An antibody Fv against an ABM domain protein from Chloroflexota

The surface covered by this antibody combined a helical stretch, the loop following it and parts of neighbouring strands on the target, an ABM domain-containing protein from Chloroflexota. All the structures and effects on binding described here came from computational prediction, not from laboratory measurement.

Target sequence: MYARVVTIYVKPGSMDEGINIYESSIVPAMKKQLGFKGTTLLANKDTNTALSISLWETEADMQAGEASGYLQTQFAKAAQLFTAPPANAHYEVAVQV

Starting antibody: VH: EVQLVESGGGLVQPGRSLRLSCAASGFTFSKNPMHWVRQAPGKGLEWVSGISGTGGITDYADSVKGRFTISRDNAKNSLYLQMNSLRAEDTALYYCAKIDTNFLDLANYSAYWGQGTLVTVSS VL: DIQMTQSPSSLSASVGDRVTITCRASQSIYAFLNWFQHKPGKAPKLLIYGAKWLQSGVPSRFSGSGSGTDFTLTISSLQPEDFATYYCQQTYNATKLTFGQGTKLEIK

The two are predicted to dock like this:
Amino acid sequence: MYARVVTIYVKPGSMDEGINIYESSIVPAMKKQLGFKGTTLLANKDTNTALSISLWETEADMQAGEASGYLQTQFAKAAQLFTAPPANAHYEVAVQV
Amino acid sequence: EVQLVESGGGLVQPGRSLRLSCAASGFTFSKNPMHWVRQAPGKGLEWVSGISGTGGITDYADSVKGRFTISRDNAKNSLYLQMNSLRAEDTALYYCAKIDTNFLDLANYSAYWGQGTLVTVSS
Amino acid sequence: DIQMTQSPSSLSASVGDRVTITCRASQSIYAFLNWFQHKPGKAPKLLIYGAKWLQSGVPSRFSGSGSGTDFTLTISSLQPEDFATYYCQQTYNATKLTFGQGTKLEIK
Repeated sequence: MYARVVTIYVKPGSMDEGINIYESSIVPAMKKQLGFKGTTLLANKDTNTALSISLWETEADMQAGEASGYLQTQFAKAAQLFTAPPANAHYEVAVQV
Repeated sequence: EVQLVESGGGLVQPGRSLRLSCAASGFTFSKNPMHWVRQAPGKGLEWVSGISGTGGITDYADSVKGRFTISRDNAKNSLYLQMNSLRAEDTALYYCAKIDTNFLDLANYSAYWGQGTLVTVSS
Repeated sequence: DIQMTQSPSSLSASVGDRVTITCRASQSIYAFLNWFQHKPGKAPKLLIYGAKWLQSGVPSRFSGSGSGTDFTLTISSLQPEDFATYYCQQTYNATKLTFGQGTKLEIK
């Protein structure tokens, strides 16, 4: 199982709007991708930072989901809220409880 | 360091064929879509063709569709453009390009171009 | 196909001027837009990606704005080295990357 971790920086006061876009547009798009196993959005309103942690059955599924134009389009809907370019990192899930 | 080196350009007669090559290095070639972009004398940049990292998805500008074929050999880190039924309007400098489109990783976004290879189609 | 229309096709300006170049897409491309600088005898150079993000090593006098169908490249204080042709490029259709027709910037 693999994880994609996206670090997101938003304008002060816009976190709730970003969470709404994530829940209404980005999550449904992830659910349509092969091998999707779940996602968590962590939000810190003090630093205006969020982490999107999505889980995928295989590394190939994670990479194909990332390349999806539909998923990228949904993510782009939040772009007006970003204060820095989002950063992406890939991990193998070593321990999950 | 990312490097893209085009070759195979030259002078050809209309109706003939030419094959362009691009040698890639400095990145994981098989994970990256690749593109051909051309510039005719006195004209702007025109996107010609693109290919997915696996080679399974290709697309073409309408002006070349049916005449040009993009391909790649991931074992050789090489991109190709087979140009058939060449016309005078295909005369251009042809660039090999790696242009990121990944909106999930804008922090690592890049675009790299070769120096181009000149194709002249003339009687 | 997504058509990209730039305006103006050419312009003349003096060193120190504020320069604005516009790009319009035939359909919404959200923020899937790049700006390139192209000088004779050189490969194109990425200036702005994602409509507004400045590429590393590009001077801060360059900025980009817009989303949807209307986009702007601004040079806040024109320098002699900014003579070039500027192109917008949509990346919304990642398999068919179309360019605007270009804007040639000349110094008076």

We will use H: and L: for the antibody's heavy and light chains, each numbered sequentially, and no prefix for the target.

At the start, CDR-H3 spanned much of the site. H:N102 hydrogen-bonded to E66, H:F103 lay against A76 and A79, and H:L104 against E66, L71 and F75. H:D105 met N88, while H:L106 and H:A107 made backbone hydrogen bonds with P86. From the light chain, L:Y30, L:F32 and L:Y92 gathered around T73 on the helix, and L:W53 covered the loop from F82 to P85. Each mutant was compared with the best design up to that point, the parent sequence.

After the first edit, L:Y30N, the modelled interface was less stable. The tyrosine in CDR-L1 had rested on T73 and K77. Asparagine hydrogen-bonded to the T73 backbone and touched A76, but left K77. Here the new bond apparently did not repay the loss of the ring, and the edit was dropped.

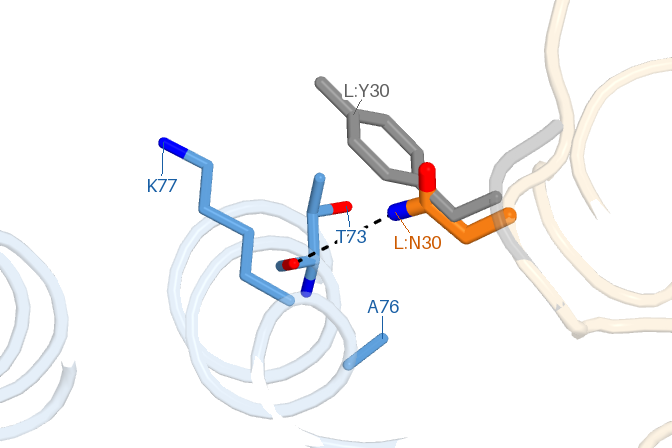
L:Y30N is shown beside T73, A76 and K77, with the old side chain gray, the new one orange and target residues blue. Dashes in these pictures mark polar contacts in a single prediction; the text follows the consensus of the predictions, so the two can differ.

Under H:L104E and L:Y30F, predicted binding was far worse. Glutamate formed a salt bridge with R4 and touched V6 and F75, but gave up leucine's contacts with E66 and L71. Phenylalanine kept K77 and lost T73. Placing a charge among greasy side chains, near the acidic E66, may have cost more than the salt bridge returned, although neither edit was tested alone.

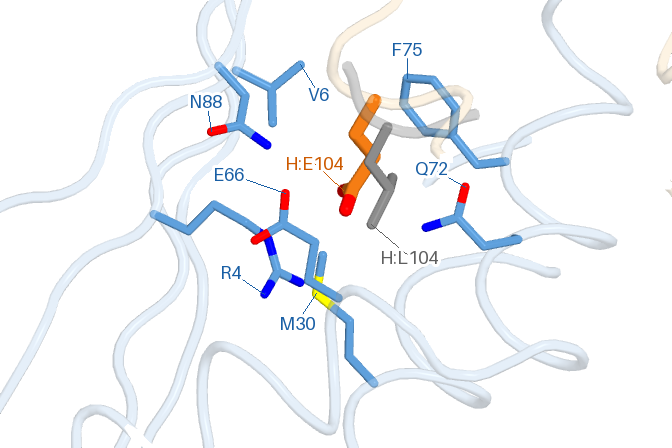
H:L104E is shown with nearby target residues including R4, V6, E66 and F75.

The mutant carrying H:N102E, H:N108L and L:Y92Q lost a great deal of predicted strength against the parent sequence. H:N102 had bonded to E66, H:N108 had grazed N88, and L:Y92 had leaned on T73. The mutant could not be placed reliably, so its contacts were unknown. Repulsion between the new glutamate and E66 was one possible cause.

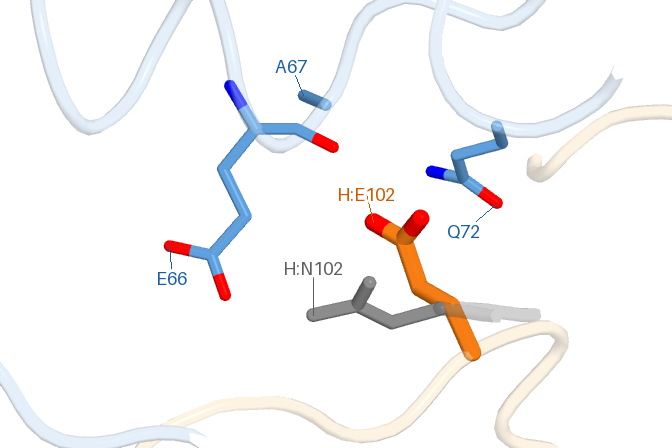
H:N102E is shown near E66, A67 and Q72, with the mutant laid onto the earlier design's pose.

With L:F32M, the computed interface was more stable. Methionine touched Q72, T73 and A76, just as phenylalanine had, so the contacts alone did not explain the gain. Perhaps a flexible, unbranched side chain followed the helix surface more comfortably than a rigid ring. This mutant became the parent sequence.

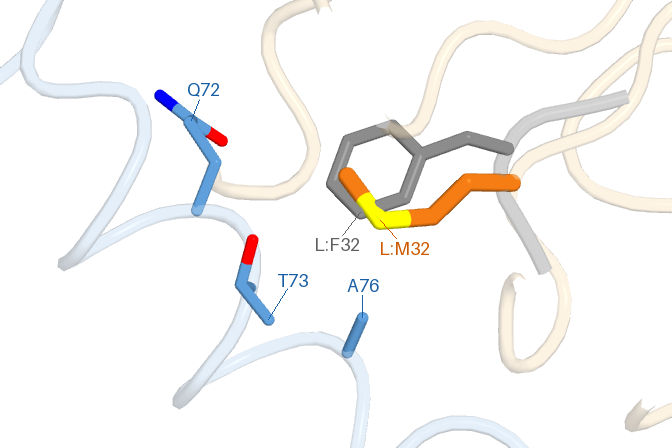
L:F32M is shown against Q72, T73 and A76.

Under H:L104M, H:D105N and L:A94S together, binding was predicted to be better. Methionine kept the packing that leucine by then had on R4, E66, L71 and F75, while its backbone hydrogen bond moved from Q72 to N88. Asparagine, like aspartate, lay against N88 and bonded to its backbone. Serine brushed G69, where alanine had made no lasting contact. A more pliable hydrophobe or the removal of a charge could have helped, but no edit could be credited alone. All three were carried forward.

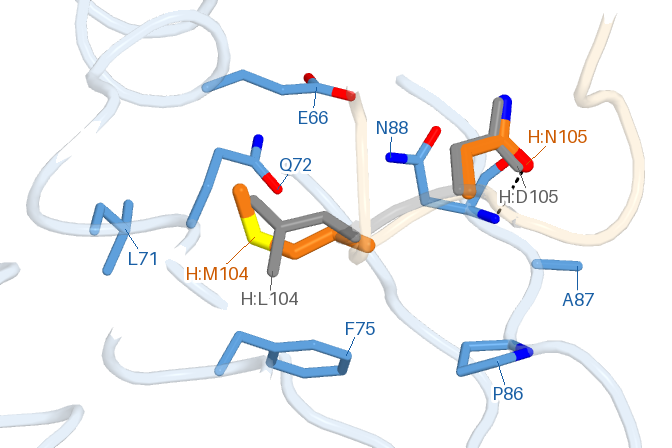
H:L104M and H:D105N are shown among target residues including E66, L71, F75 and N88.

Combining H:F103Y, L:Y30R and L:W53Y gave a predicted interaction far weaker than that of the parent sequence. The original rings had covered A76 and A79, A76 and K77, and the F82 to P85 loop, respectively. No dependable pose emerged. Adding a hydroxyl near the alanines, bringing arginine toward K77 or shrinking the tryptophan might each have contributed.

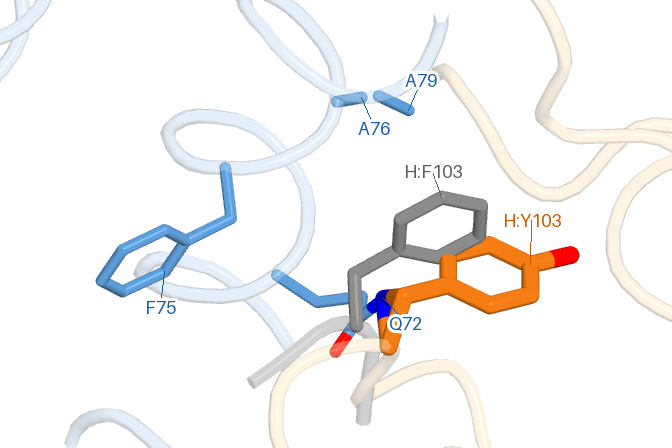
H:F103Y is shown with Q72, F75, A76 and A79.

After the framework edit L:Y49F, the modelled interface was about as stable as before. Tyrosine had only skimmed P85, and phenylalanine made no persistent contact. The hydroxyl seemed to matter little at this edge of the site, and the parent sequence stayed unchanged.

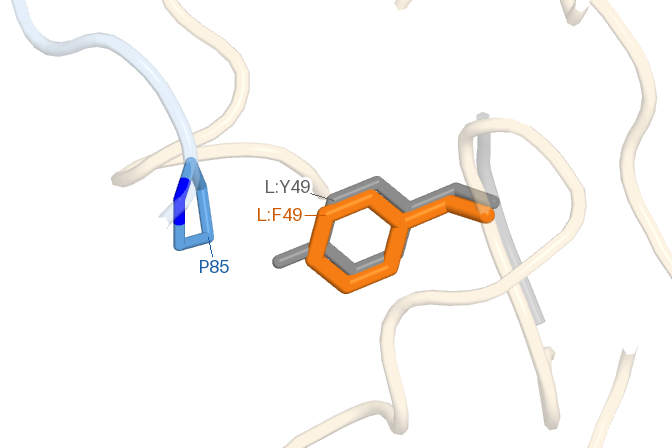
L:Y49F is shown near P85.

Under L:Y30N and L:N93D, predicted binding was better. Tyrosine had been lying on A76 and K77, and asparagine again bonded to the T73 backbone and touched A76. Neither residue at L:93 held any steady contact with the target. Elsewhere, H:M104 gained packing on V6 and lost its backbone bond to N88, while H:N105 gained a further hydrogen bond to N88.

Recall that L:Y30N alone had fared worse in the starting antibody. The difference could have come from the edits accepted since then or from an indirect effect of L:N93D. Both edits entered the parent sequence.

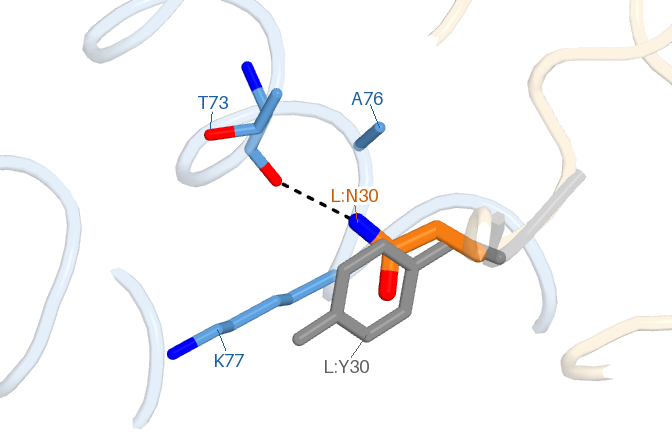
L:Y30N is shown with T73, A76 and K77.

The H:M104N and H:L106M mutant showed a large loss of predicted strength. Asparagine kept V6 and F75 and made hydrogen bonds to N88 and, through its backbone, Q72. However, it lost R4, E66 and L71, and H:N105 lost its recently gained bond. Methionine at H:106 preserved leucine's contacts with P85 and P86. Suspicion therefore fell on H:104, where, as with glutamate, new polar bonds came at the expense of packing.

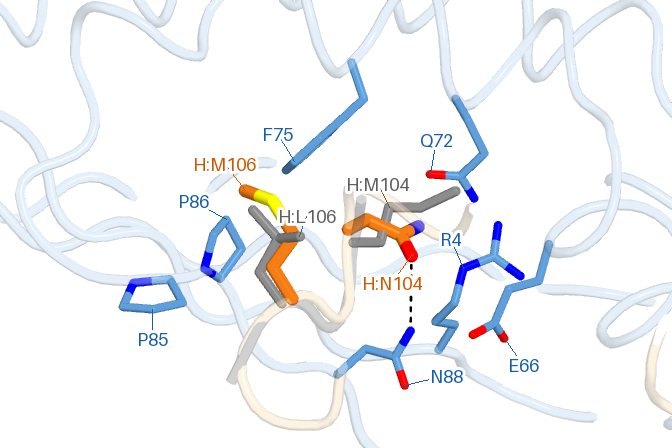
H:M104N and H:L106M are shown with target residues including R4, E66, F75, P85, P86 and N88.

After L:Y92L, the computed interface was less stable. Both side chains rested on T73, so no lost partner accounted for the result. A broad aromatic face may simply have covered the threonine better than leucine could. Tyrosine was retained.

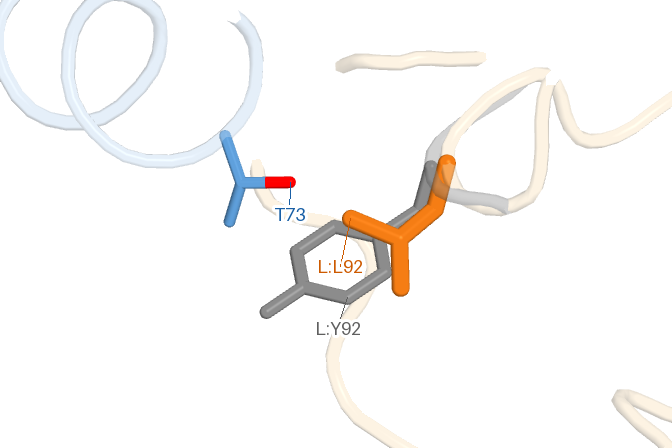
L:Y92L is shown beside T73.

Under H:N102G, binding was expected to be worse. Asparagine by now hydrogen-bonded to both E66 and Q72 and packed against E66, whereas glycine only grazed Q72. H:M104 picked up a backbone bond to Q72, apparently too little to compensate. An amide can both donate and accept hydrogen bonds, which probably suited this polar spot, and glycine may also have loosened the loop.

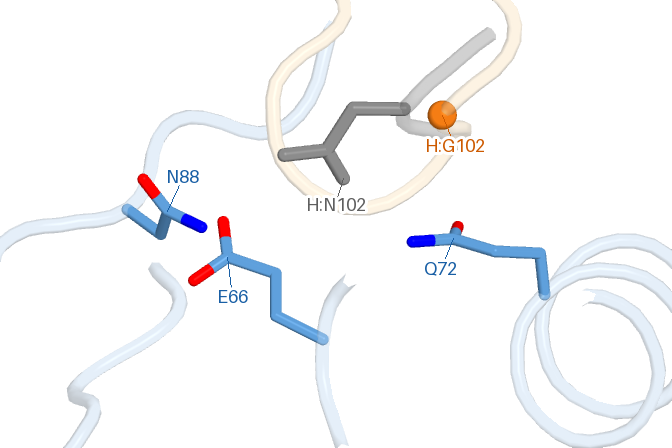
H:N102G is shown with E66, Q72 and N88.

With H:N102Y, H:F103W and H:N105T, the predicted interaction fell far below that of the parent sequence. These edits replaced the amide serving E66 and Q72, the ring on F75, A76 and A79, and the amide serving N88. The model gave no trustworthy arrangement of the complex. Crowding by the larger rings was plausible, but could not be separated from the change at H:105.

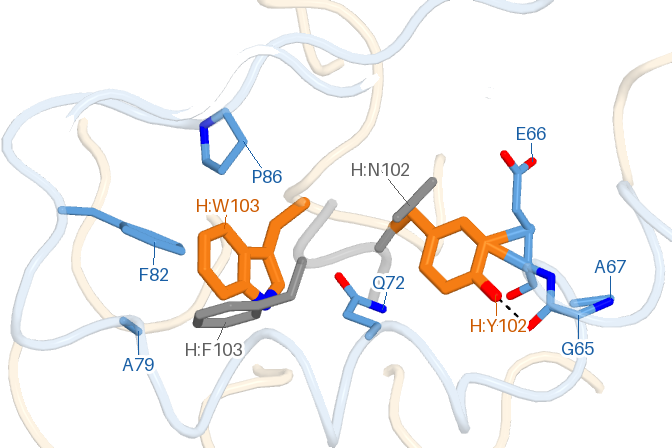
H:N102Y and H:F103W are shown among target residues including E66, Q72, A79 and F82.

After H:T101A and H:F103Y, the modelled interface was less stable. Alanine, like threonine, made only glancing contact with Q72. Tyrosine kept the backbone bond to Q72 but lost phenylalanine's packing on F75, A76 and A79. That pointed to a hydroxyl being poorly accommodated on this nonpolar patch, though H:T101A might also have affected the loop's shape.

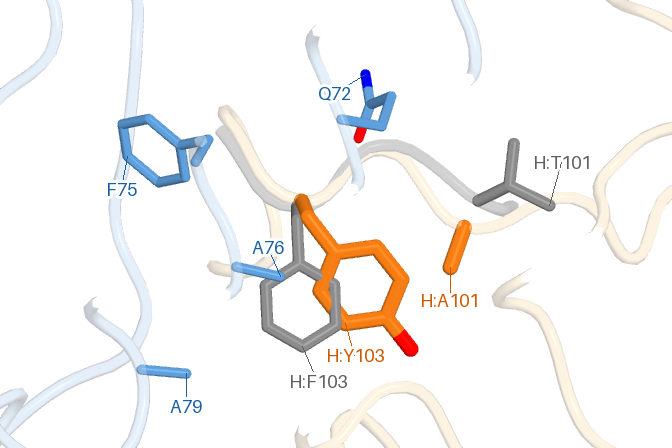
H:T101A and H:F103Y are shown with Q72, F75, A76 and A79.

Under H:N102L, H:F103I and H:L106I, predicted binding was far worse, and the pose was too uncertain to read. Leucine could not supply the amide's bonds to E66 and Q72, and isoleucine offered no ring for the helix. At H:106, branching close to the backbone might have disturbed the pairing with P86. These remained untested explanations.

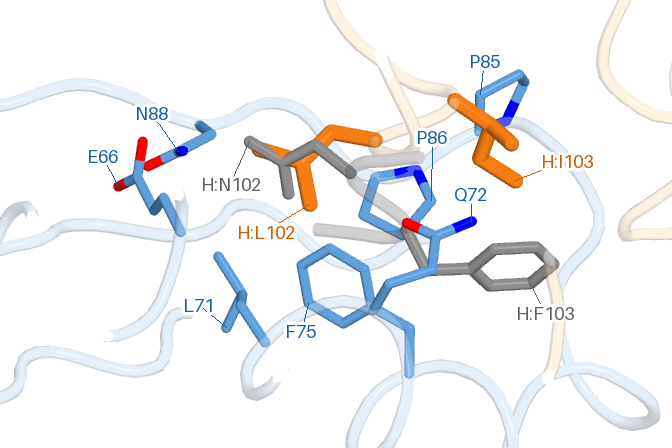
H:N102L and H:F103I are shown with target residues including E66, L71, Q72 and F75.

The mutant with H:N105D, L:A31S and L:M32I lost much of the parent sequence's predicted strength. Aspartate still packed on N88 and bonded to its backbone, but lacked asparagine's additional bond. Serine, like alanine, just brushed A79. Isoleucine kept A76 while losing Q72 and T73, perhaps for lack of reach. H:M104 gained a backbone bond to Q72 but slipped off R4 and V6, and H:A107 lost its packing on P85. The damage was spread across both chains and could not be assigned to one edit.

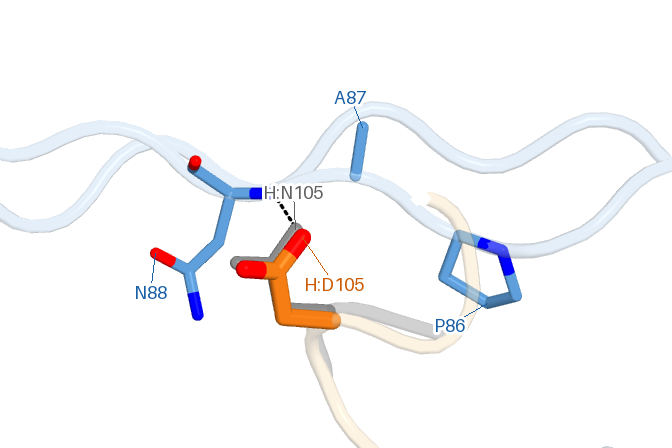
H:N105D is shown with P86, A87 and N88.

The best design overall thus carried H:L104M, H:D105N, L:Y30N, L:F32M, L:N93D and L:A94S. It was predicted to bind far better than the starting antibody, with a confidently modelled interface.

Final antibody: VH: EVQLVESGGGLVQPGRSLRLSCAASGFTFSKNPMHWVRQAPGKGLEWVSGISGTGGITDYADSVKGRFTISRDNAKNSLYLQMNSLRAEDTALYYCAKIDTNFMNLANYSAYWGQGTLVTVSS VL: DIQMTQSPSSLSASVGDRVTITCRASQSINAMLNWFQHKPGKAPKLLIYGAKWLQSGVPSRFSGSGSGTDFTLTISSLQPEDFATYYCQQTYDSTKLTFGQGTKLEIK

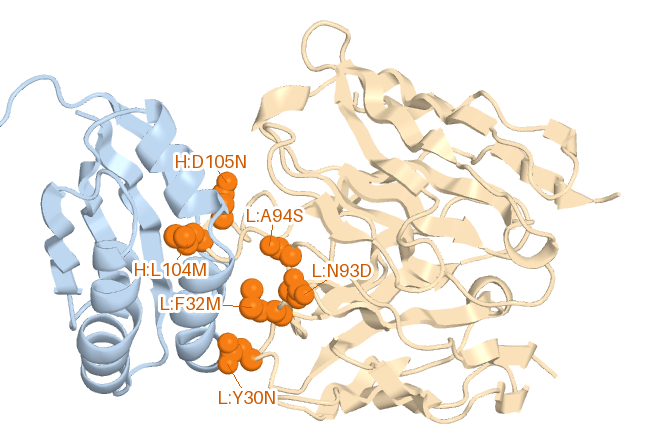
The final complex is shown with the target pale blue, the binder pale orange and the side chains that differ from the start as orange spheres.

So what did this target want from a binder? The predictions favored a CDR-H3 that matched polar and nonpolar patches in turn. That meant a neutral amide at H:102 for E66 and Q72, phenylalanine at H:103 for F75, A76 and A79, and a flexible hydrophobe at H:104 reaching R4, V6, E66, L71 and F75. Asparagine at H:105 served N88, and H:L106 and H:A107 paired their backbones with P86.

On the light chain, the predictions favored methionine at L:32 and tyrosine at L:92 against the helix, each supported by a single-edit comparison. Asparagine at L:30 was favored only in the later background, alongside L:D93. L:W53 stayed on the F82 to P85 loop, with L:K52 bonding to the F82 backbone, though neither was tested alone.

The predictions argued against removing the amide at H:102 or the ring at L:92. Less directly, they argued against polar residues at H:104, tyrosine at H:103 and isoleucine at L:32. Above all, they discouraged giving up close packing at the heart of the site for a new hydrogen bond or salt bridge.